The starting design is an antibody Fv, modelled against a nucleotidyltransferase domain-containing protein from Pseudomonadota.

Target: MSLEPALSRLKALEGNLRAQGVSSLRLFGSQARNEGGPASDIDVMFDIAPDARFSLFDQARIARQLSELLGAKVDLVPRRSLHPVVKARAEAESITIFG

Starting design: VH: EVKLLESGGGLVQPGGSQKLSCAASGFTFSSYLMSWVRQAPGKGLEWIGEISSSSSYINYTPSLKDKFIISRDNAKNTLYLQMSKVRSEDTALYYCARIVKFIIGYWGQGTTLTVSS VL: DIVMTQAAFSNPVTLGTSASISCRSSKSLLYSTNSNALYWYLQKPGQSPQLLIYQASKRASGVPDRFSSSGSGTDFTLRISRVEAEDVGVYYCAQNYSDPRTFGGGTKLEIK

Backbone model:
């Protein structure tokens, strides 16, 4: 799947993801620090809406939803949980979908 | 070590059918999108299509979608290309390739299909 | 389809000097600020293509720092400083902006 179709599919899910408490979504680069994990993972970072109740179950559900949508395993990461060095790199290389 | 080994090439009559295979090893095959790319003699590279890890997405170069079928067997770590109604223009070296994060990143050695006139 | 255009040959180069290979796309490959859906391959004689550059500017693992790439939108350049004998081959640009994925026609690098 090329970038444009992937981004278009993710963008089409904006309303659904916002309803689940997601306020922003970005793809970020292959410089991920998950060298111990599968190299196949598509790295996606997100923000949680300020007043949303958002659990680890919600995060796992959304990761599965995005993985099915893209046909590849998605590593879904809260932007706030990224280490400062990784966060700076991820933001510099990210592609904004919404938010 | 990542390895992709294509097979099933050879000589085929015009209008005939052929099935190419790609044996994968050295990585978790079921976690990756896979692609077929071909190279006609003395020519450049042409993307044939690709298949998602679960086969939920299969896409092709539009001119080839009625002739070629991409499939995979994750239990056998094998990617397939079924070709039908082959013509002389389909003579090429056929590469199996692994897609990582939207990029074709690793290529096999290729297998040659020759369509006789 | 996005058409990727390259000259079939570079000017022959002397070992140890720099070479440049141009690529032009029929459509902008820019997705966001400084993010371009362009990548480069080298196909050495008798070998499969190998990835050199992704996202228009980032070197793939194991690729020497004498390889660099620049450009944005529709015009891109691969630069090889201090050309070595093992750099001989055909260089392809490719886009992953939209389907179908497309490649340039390839540019052959020759040593004087």
């Amino acid at each position: 799947m090329s970038l444009e179709p992937a981004l278009s599919r993710l963008k089409a899910l904006e309303g659904n993801l916002r309803a689940q408490g997601v306020s922003s979504l970005r793809l970020f680069g292959s410089q991920a620090r998950n060298e111990g994990g599968p190299a196949s993972d598509i790295d996606v970072m997100f923000d949680i809406a300020p007043d949303a109740r958002f659990s680890l179950f919600d995060q796992a559900r959304i990761a599965r939803q995005l993985s099915e949508l893209l046909g590849a395993k998605v590593d879904l990461v809260p932007r706030r949980s990224l280490h400062p060095v990784v966060k700076a790199r991820a933001e510099a290389e990210s592609i904004t979908i919404f938010g | 070590e990542v390895k992709l080994l294509e097979s099933g090439g050879g000589l085929v009559q015009p209008g005939g059918s052929q099935k190419l295979s790609c044996a994968a090893s050295g990585f978790t095959f079921s976690s990756y999108l896979m692609s077929w790319v071909r190279q006609a003699p003395g020519k450049g590279l042409e993307w044939i299509g690709e298949i998602s890890s679960s086969s939920s997405y299969i896409n092709y170069t539009p001119s080839l979608k009625d002739k070629f079928i991409i499939s995979r067997d994750n239990a056998k770590n094998t990617l397939y290309l079924q070709m039908s109604k082959v013509r002389s223009e389909d003579t090429a070296l056929y590469y199996c390739a692994r897609i990582v994060k939207f990029i074709i990143g690793y290529w096999g050695q290729g297998t040659t299909l020759t369509v006789s006139s | 389809d996005i058409v990727m255009t390259q000259a079939a040959f570079s000017n022959p180069v002397t070992l140890g000097t720099s070479a440049s290979i141009s690529c032009r796309s029929s459509k902008s490959l820019l997705y966001s600020t400084n993010s371009n859906a362009l990548y480069w391959y080298l196909q050495k004689p008798g070998q499969s293509p190998q990835l050199l550059i992704y996202q228009a500017s980032k070197r793939a693992s194991g690729v020497p720092d004498r390889f660099s790439s620049s450009g944005s939108g529709t015009d891109f350049t691969l630069r090889i400083s201090r050309v070595e004998a093992e750099d001989v081959g055909v260089y392809y640009c490719a886009q992953n902006y939209s389907d179908p994925r497309t490649f340039g026609g390839g540019t052959k690098l020759e040593i004087k």

H: and L: mark heavy- and light-chain residues, target residues carry no prefix, and numbering is sequential along each chain. CDR-L3 runs along the target's N-terminus from Met1 to Glu4, and CDR-H2 rests against the loop at Gly71. From CDR-H3, H:Phe102 sits among hydrophobic side chains and H:Lys101 reaches Asp43. Every structure and outcome here comes from computation, and nothing has been measured. Each step mutates the running best, initially this design.

What happens with H:Lys101→Arg/L:Ser32→Gly/L:Arg101→Pro? The lysine touches Ser30 and Asp41 and forms a salt bridge with Asp43, the serine grazes Ser94 and Ile95, and the arginine hydrogen-bonds to the Met1 backbone. The variant scores far below the running best, with no reliable pose. Proline cannot donate arginine's hydrogen bond, though any of the three mutations could be responsible.

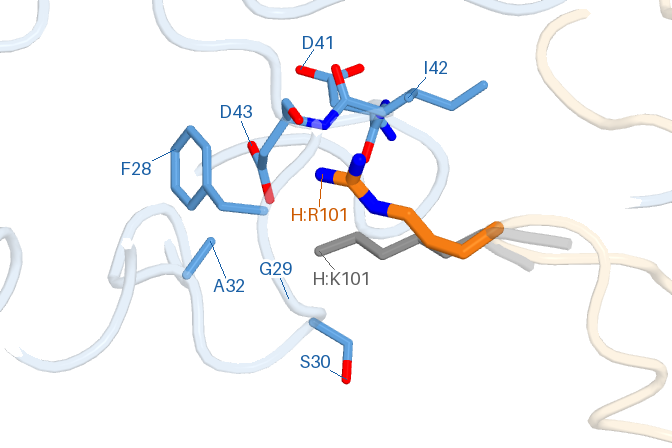
H:Lys101→Arg near Ser30, Asp41 and Asp43, with the old side chain gray, the new one orange and the target's residues blue. Only one of the repeated predictions is pictured each time, with dashes for its possible hydrogen bonds; the discussion ignores those that don't recur across predictions.

How does H:Tyr32→Asp/H:Tyr57→Asn/L:Tyr31→Asp fare? These tyrosines lie against Ser40, against Met1 and Arg9, and against Leu3, respectively. The result scores far below the running best, and its placement is uncertain. Small polar groups probably cannot make up for so much lost aromatic surface.

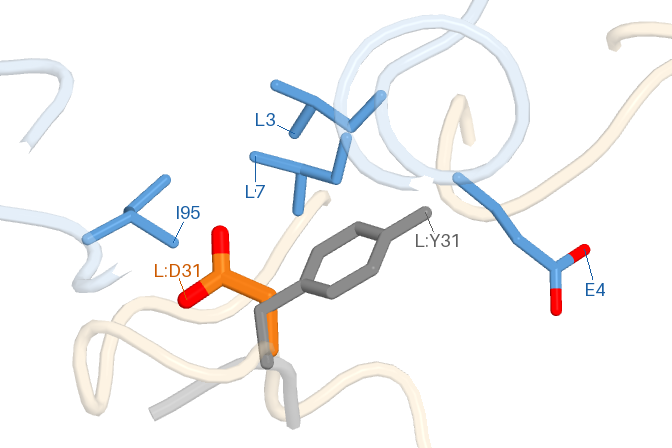
L:Tyr31→Asp, shown with Leu3, Glu4, Leu7 and Ile95.

And L:Tyr31→Met/L:Asp99→Gln? The CDR-L1 tyrosine covers Leu3, while the CDR-L3 aspartate hydrogen-bonds to both the side chain and backbone of Ser2. This pair scores far below the running best, without a dependable pose. Methionine is hydrophobic but lacks a flat ring, and glutamine is longer and uncharged, so either contact may suffer.

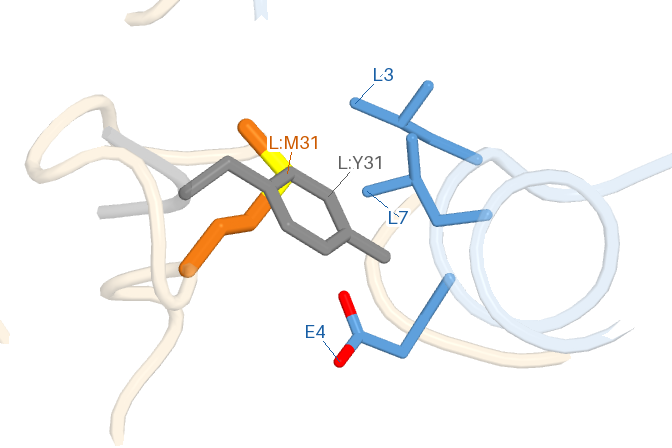
L:Tyr31→Met, shown with Leu3, Glu4 and Leu7.

What comes of H:Ser31→Met/L:Tyr97→Arg? The CDR-H1 serine has no lasting contact, whereas the tyrosine leans on Glu4 and shares a backbone hydrogen bond with it. Together the mutations score far below the running best, and no convincing complex emerges. Arginine might seem a natural partner for Glu4, but the existing contact relies on backbone and packing. The methionine could equally be at fault.

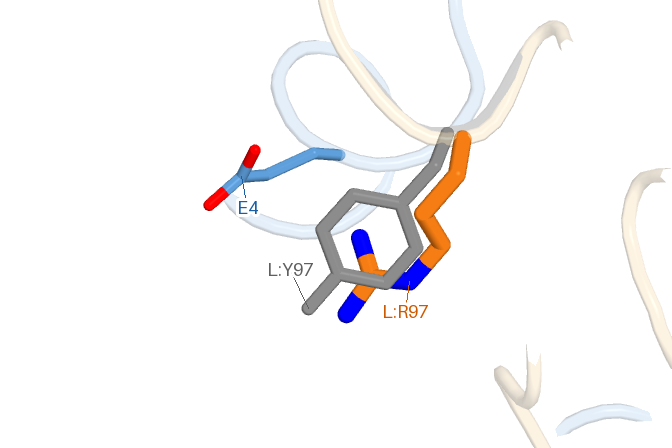
L:Tyr97→Arg, shown with Glu4.

Where does L:Gln55→Thr/L:Asn96→Ile land? The glutamine makes no regular contact, and the asparagine's backbone hydrogen-bonds to that of Leu3. It scores far below the running best, its pose unresolved. A backbone bond can in principle survive a side-chain swap, so branched isoleucine may be disturbing the shape of CDR-L3.

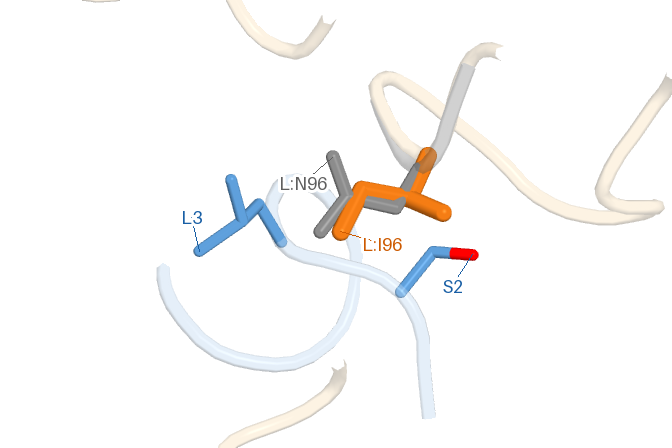
L:Asn96→Ile, shown with Ser2 and Leu3.

What about H:Tyr32→Asp/H:Leu33→Thr/L:Tyr31→Ile? The heavy-chain tyrosine touches Ser40, the leucine meets Gly71 and Ala72, and the light-chain tyrosine rests on Leu3. This combination scores far below the running best and cannot be placed with confidence. Each replacement is smaller, which plausibly loosens packing at separate parts of the site.

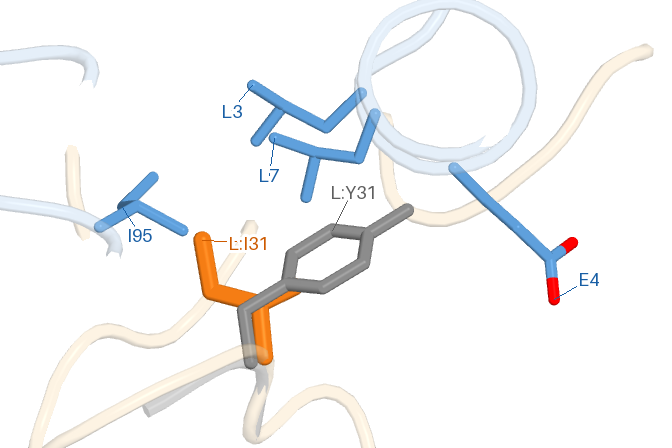
L:Tyr31→Ile, shown with Leu3, Glu4, Leu7 and Ile95.

What is the effect of H:Lys101→Arg/L:Asp99→Asn/L:Arg101→Tyr? The original residues bond to Asp43, Ser2 and the Met1 backbone, in that order. The design scores far below the running best, with no trustworthy pose. The first two swaps look conservative, but arginine has a bulkier tip and asparagine drops a charge. Along with the tyrosine, they may upset closely fitted polar contacts.

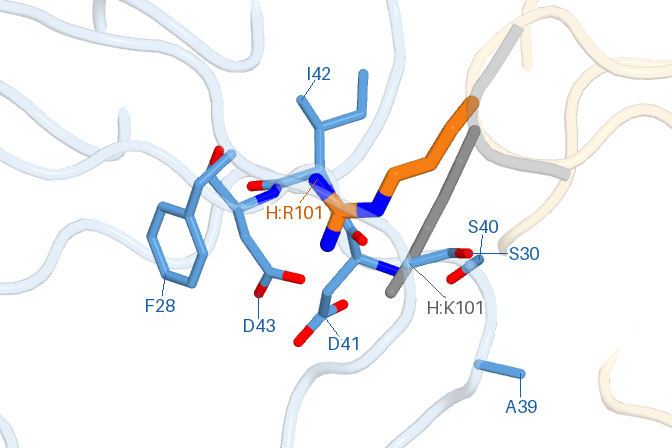
H:Lys101→Arg, shown with Ser30, Asp41, Ile42 and Asp43.

How does L:Ser35→Leu/L:Asn96→Ile compare? The CDR-L1 serine has no stable partner, and the asparagine pairs with Leu3 through its backbone. Once more the variant scores far below the running best and finds no clear pose. L:Ile96 has now fared poorly with different companions, making it the likelier culprit, although it is never tested alone.

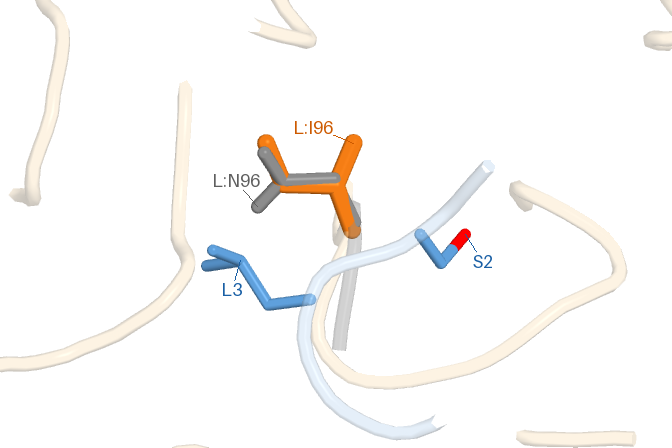
L:Asn96→Ile, shown with Ser2 and Leu3.

What follows from H:Ser31→Asp/H:Tyr57→Ala/L:Tyr97→His? The serine is mostly free of the target, H:Tyr57 touches Met1 and Arg9, and L:Tyr97 holds Glu4 by backbone and packing. The variant scores about level with the running best, which stays unchanged. H:Asp31 gains a salt bridge, packing and a backbone bond with Lys73, but sits near the like-charged Asp41. H:Ala57 loses the tyrosine's contacts, while L:His97 preserves those with Glu4. Gains and losses may simply cancel.

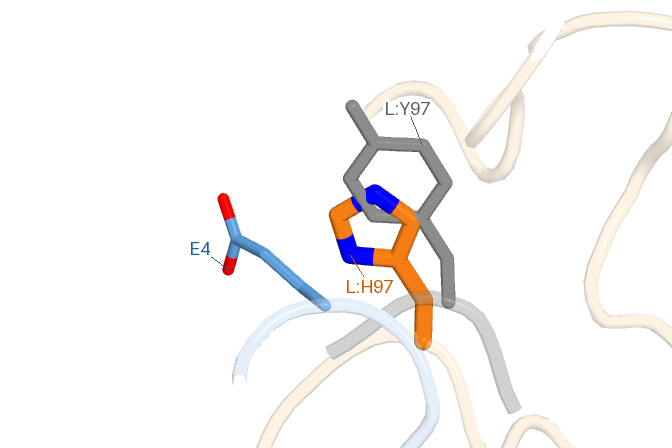
L:Tyr97→His, shown with Glu4.

What does H:Phe102→Thr/L:Ser98→Asn do? The phenylalanine nestles among Leu3, Ala6, Leu27 and Ile42, and the serine touches Glu4. The pair scores far below the running best, leaving the pose in doubt. Small, polar threonine probably leaves that hydrophobic pocket underfilled, though the asparagine may contribute.

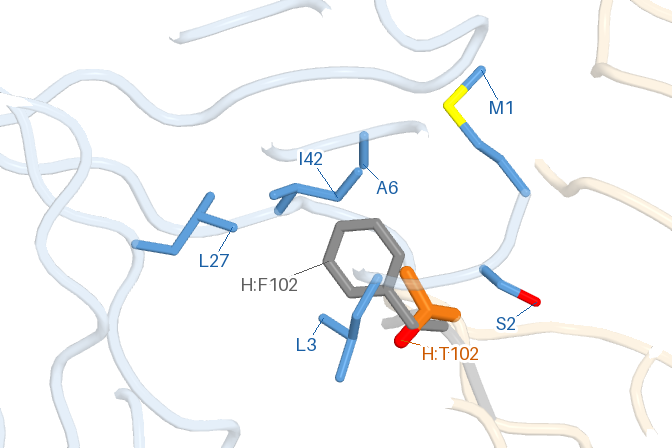
H:Phe102→Thr, shown with Leu3, Ala6, Leu27 and Ile42.

How do things stand after H:Ser52→His/H:Ser53→Leu? Both CDR-H2 serines meet Gly71, the first by packing and the second by hydrogen bonds to its backbone. This design scores below the running best. H:His52 touches Met1 and bonds to the Leu70 and Gly71 backbones, and H:Leu53 spreads across Gly71, Ala72 and Lys73. However, H:Tyr57 loses Met1 and Arg9, suggesting that the added bulk displaces a neighbour.

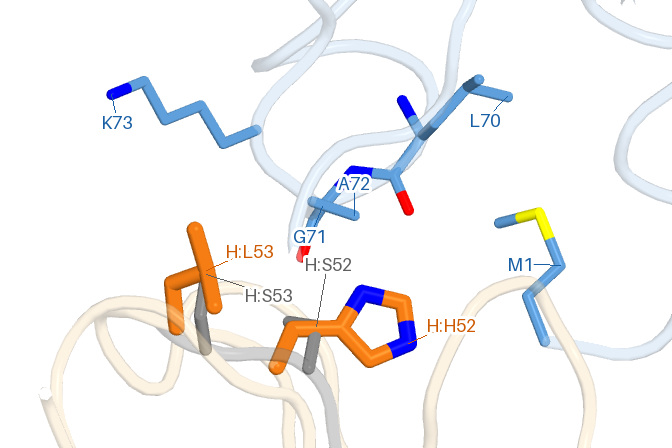
H:Ser52→His/H:Ser53→Leu, shown with Met1, Leu70, Gly71, Ala72 and Lys73.

What results from H:Ser53→Gly/L:Ser35→Ile/L:Tyr97→Leu? H:Ser53 bonds to the Gly71 backbone, L:Ser35 has no consistent contact, and L:Tyr97 lies along Glu4. The variant scores above the running best and takes its place, carrying all three mutations forward. L:Ile35 reaches Ile95, and L:Leu97 retains the backbone bond and packing with Glu4. H:Gly53 only brushes Gly71, but H:Leu33 gains a backbone bond there and H:Ser54 bonds to Glu68. H:Tyr57 lets go of Arg9, and H:Lys101 trades Ser30 for Ala39. Glycine may let CDR-H2 settle while isoleucine adds hydrophobic contact, but their shares cannot be separated.

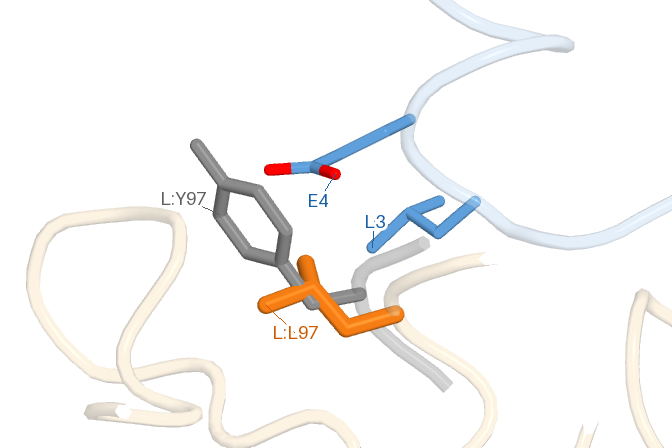
L:Tyr97→Leu, shown with Leu3 and Glu4.

Where does H:Lys101→Gln/L:Tyr54→Asn lead? The lysine now touches Ala39, Asp41 and Ile42, bonds to the Asp41 backbone and keeps its salt bridge with Asp43. The framework tyrosine bonds to Gln31 and the Gly37 backbone and lies against Gly37 and Pro38. The pair scores above the running best, and both mutations are kept. H:Gln101 hydrogen-bonds to Ser30, L:Asn54 makes no lasting contact, L:Lys58 gains packing on Glu93, and H:Leu33 loses its backbone bond. With so much given up, the contacts do not explain the improvement. Perhaps burying lysine's charge costs more than its salt bridge returns.

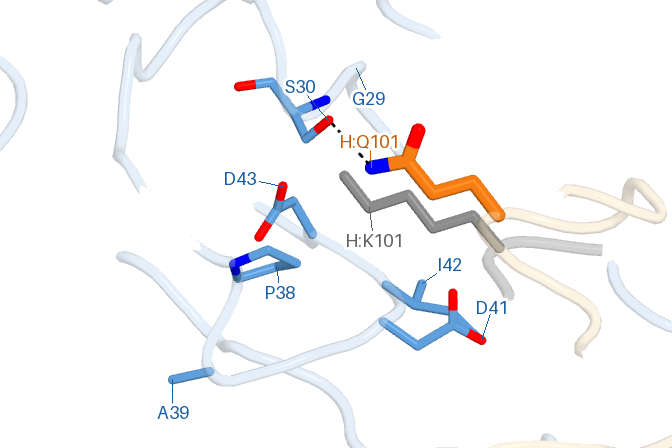
H:Lys101→Gln, shown with Ser30, Ala39, Asp41, Ile42 and Asp43.

What becomes of L:Tyr31→Phe/L:Asn96→Asp/L:Leu97→Phe? The tyrosine now spans Leu3 and Ile95, while the other two pair with the backbones of Leu3 and Glu4. The outcome scores far below the running best, with no credible pose. Position 97 has already accommodated rings, so suspicion falls more on the lost hydroxyl or the new charge beside Leu3.

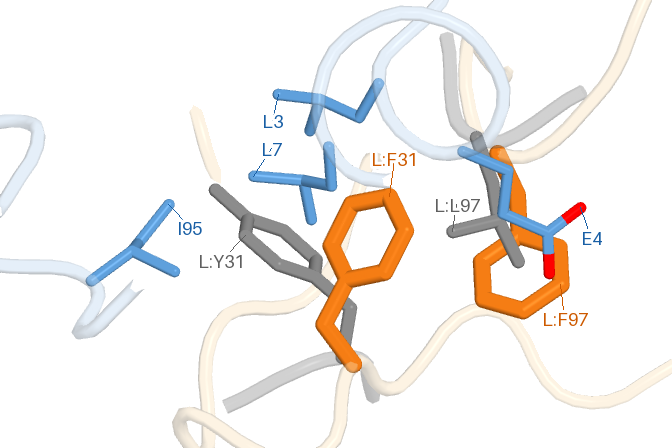
L:Tyr31→Phe/L:Leu97→Phe, shown with Leu3, Glu4, Leu7 and Ile95.

And H:Ser31→Val/H:Gln101→Tyr/H:Phe102→Leu? In the running best, the serine touches Lys73 and bonds to its backbone, the glutamine bonds to Ser30, and the phenylalanine occupies the hydrophobic pocket. This set scores far below the running best and has no assured placement. Leucine may fill the pocket less well, and tyrosine may crowd the space beside it.

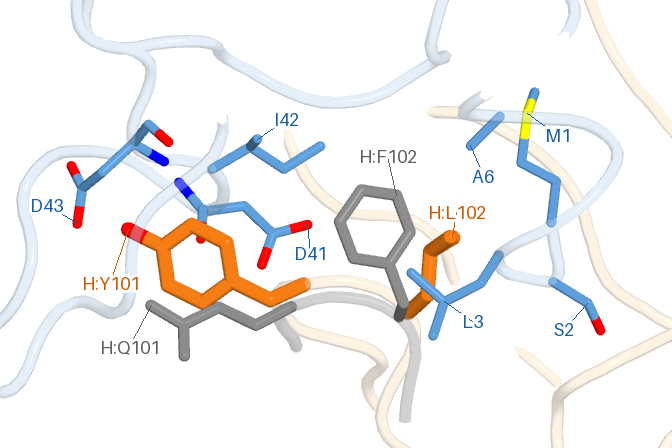
H:Gln101→Tyr/H:Phe102→Leu, shown with Leu3, Ala6, Asp41, Ile42 and Asp43.

How does L:Ser32→Gly/L:Asp99→Tyr/L:Arg101→Tyr turn out? The serine skims Ser94 and Ile95, the aspartate holds Ser2, and the arginine bonds to the Met1 backbone. It scores far below the running best and adopts a different pose. L:Tyr99 lies on Pro5 and Ser8 and bonds to Arg9, L:Tyr101 grazes Pro5 and Arg9, and L:Gly32 just reaches Asn34. Losing the polar hold on the N-terminus probably lets the antibody shift.

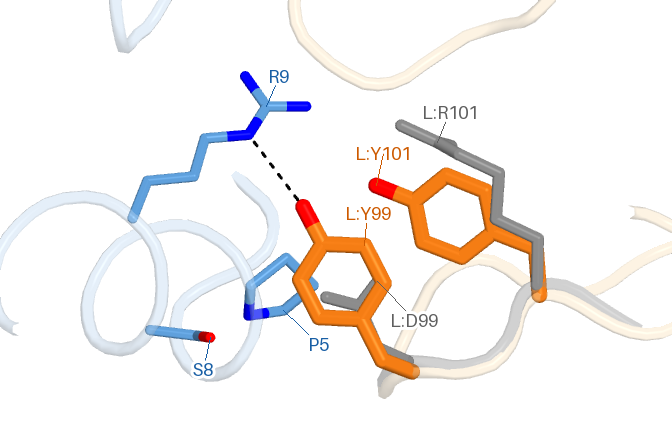
L:Asp99→Tyr/L:Arg101→Tyr, shown with Pro5, Ser8 and Arg9.

What does H:Ser56→Tyr/L:Lys58→Phe bring? The serine hydrogen-bonds to Glu68, and the CDR-L2 lysine lies against Glu93 in a salt bridge. The variant scores below the running best. H:Tyr56 scarcely reaches Glu68, L:Phe58 rests on Gln31 instead of Glu93, and L:Ser98 loses a backbone bond to Ser2. These glutamates appear better served by polar partners than by rings.

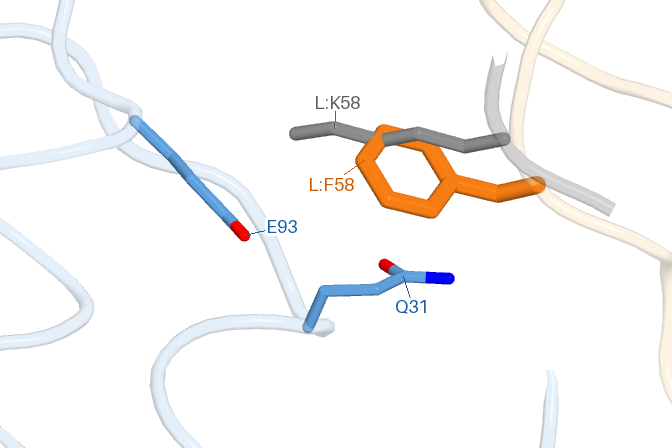
L:Lys58→Phe, shown with Gln31 and Glu93.

What happens with H:Phe102→Leu/L:Tyr31→Asp/L:Leu97→Val? The phenylalanine sits among Leu3, Ala6, Leu27 and Ile42, the tyrosine covers Leu3 and Ile95, and the leucine holds Glu4. The design scores below the running best, in an altered pose. H:Leu102 moves to Pro5, Ala6 and Arg9, L:Asp31 bonds to Ser2 and the backbones of Leu3 and Glu4, and L:Val97 makes only glancing contact with Glu4. Removing both rings around Leu3 likely frees the antibody to slide.

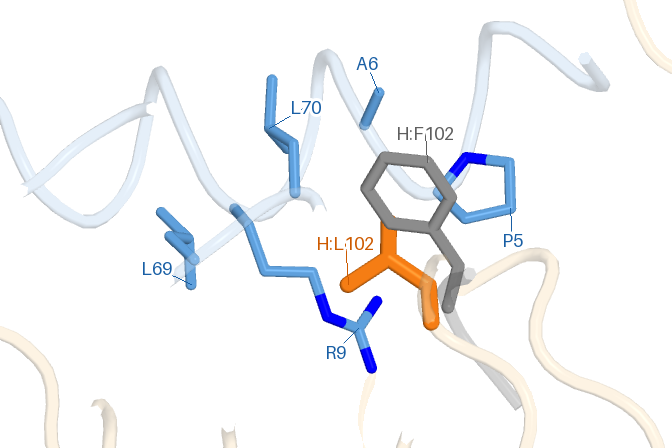
H:Phe102→Leu, shown with Pro5, Ala6, Arg9, Leu69 and Leu70.

The best design overall carries H:Ser53→Gly/H:Lys101→Gln/L:Ser35→Ile/L:Tyr54→Asn/L:Tyr97→Leu. It scores far above the start, and its interface is predicted with moderate confidence.

Best design: VH: EVKLLESGGGLVQPGGSQKLSCAASGFTFSSYLMSWVRQAPGKGLEWIGEISGSSSYINYTPSLKDKFIISRDNAKNTLYLQMSKVRSEDTALYYCARIVQFIIGYWGQGTTLTVSS VL: DIVMTQAAFSNPVTLGTSASISCRSSKSLLYSTNINALYWYLQKPGQSPQLLINQASKRASGVPDRFSSSGSGTDFTLRISRVEAEDVGVYYCAQNLSDPRTFGGGTKLEIK

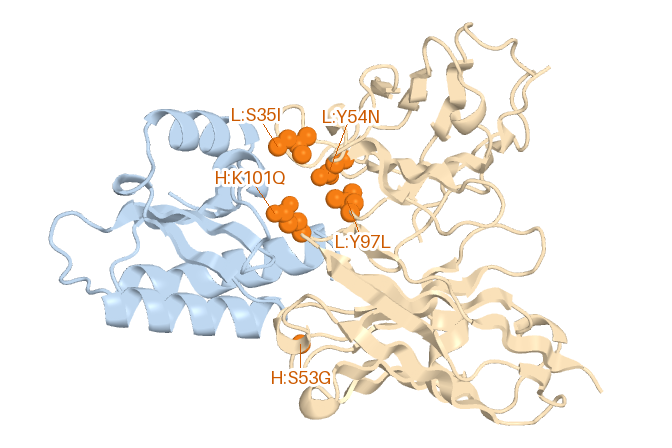
The whole final complex, with the target pale blue, the binder pale orange and side chains that differ from the start as orange spheres.

Since every step combines mutations, lessons about single positions remain inferences. The predictions favor a binder that grips the target's N-terminus and fills the hydrophobic pocket next to it. That means phenylalanine at H:102 against Leu3, Ala6, Leu27 and Ile42, and tyrosine at L:31 over Leu3 and Ile95. Along CDR-L3, they favor L:Asn96 and L:Leu97 pairing with the backbones of Leu3 and Glu4, L:Asp99 holding Ser2, and L:Arg101 joining H:Glu50 at the Met1 backbone.

Around this core, the models prefer small CDR-H2 residues: H:Ser52 and H:Gly53 at Gly71, and H:Ser54 and H:Ser56 at Glu68. They also favor neutral glutamine at H:101 beside Ser30, accompanied by asparagine at L:54, and both L:Ile35 and the positively charged L:Lys58 against Glu93. They disfavor replacing the rings around Leu3, disturbing the polar CDR-L3 residues, placing arginine or tyrosine at H:101, and adding bulk to CDR-H2, even where it creates new contacts.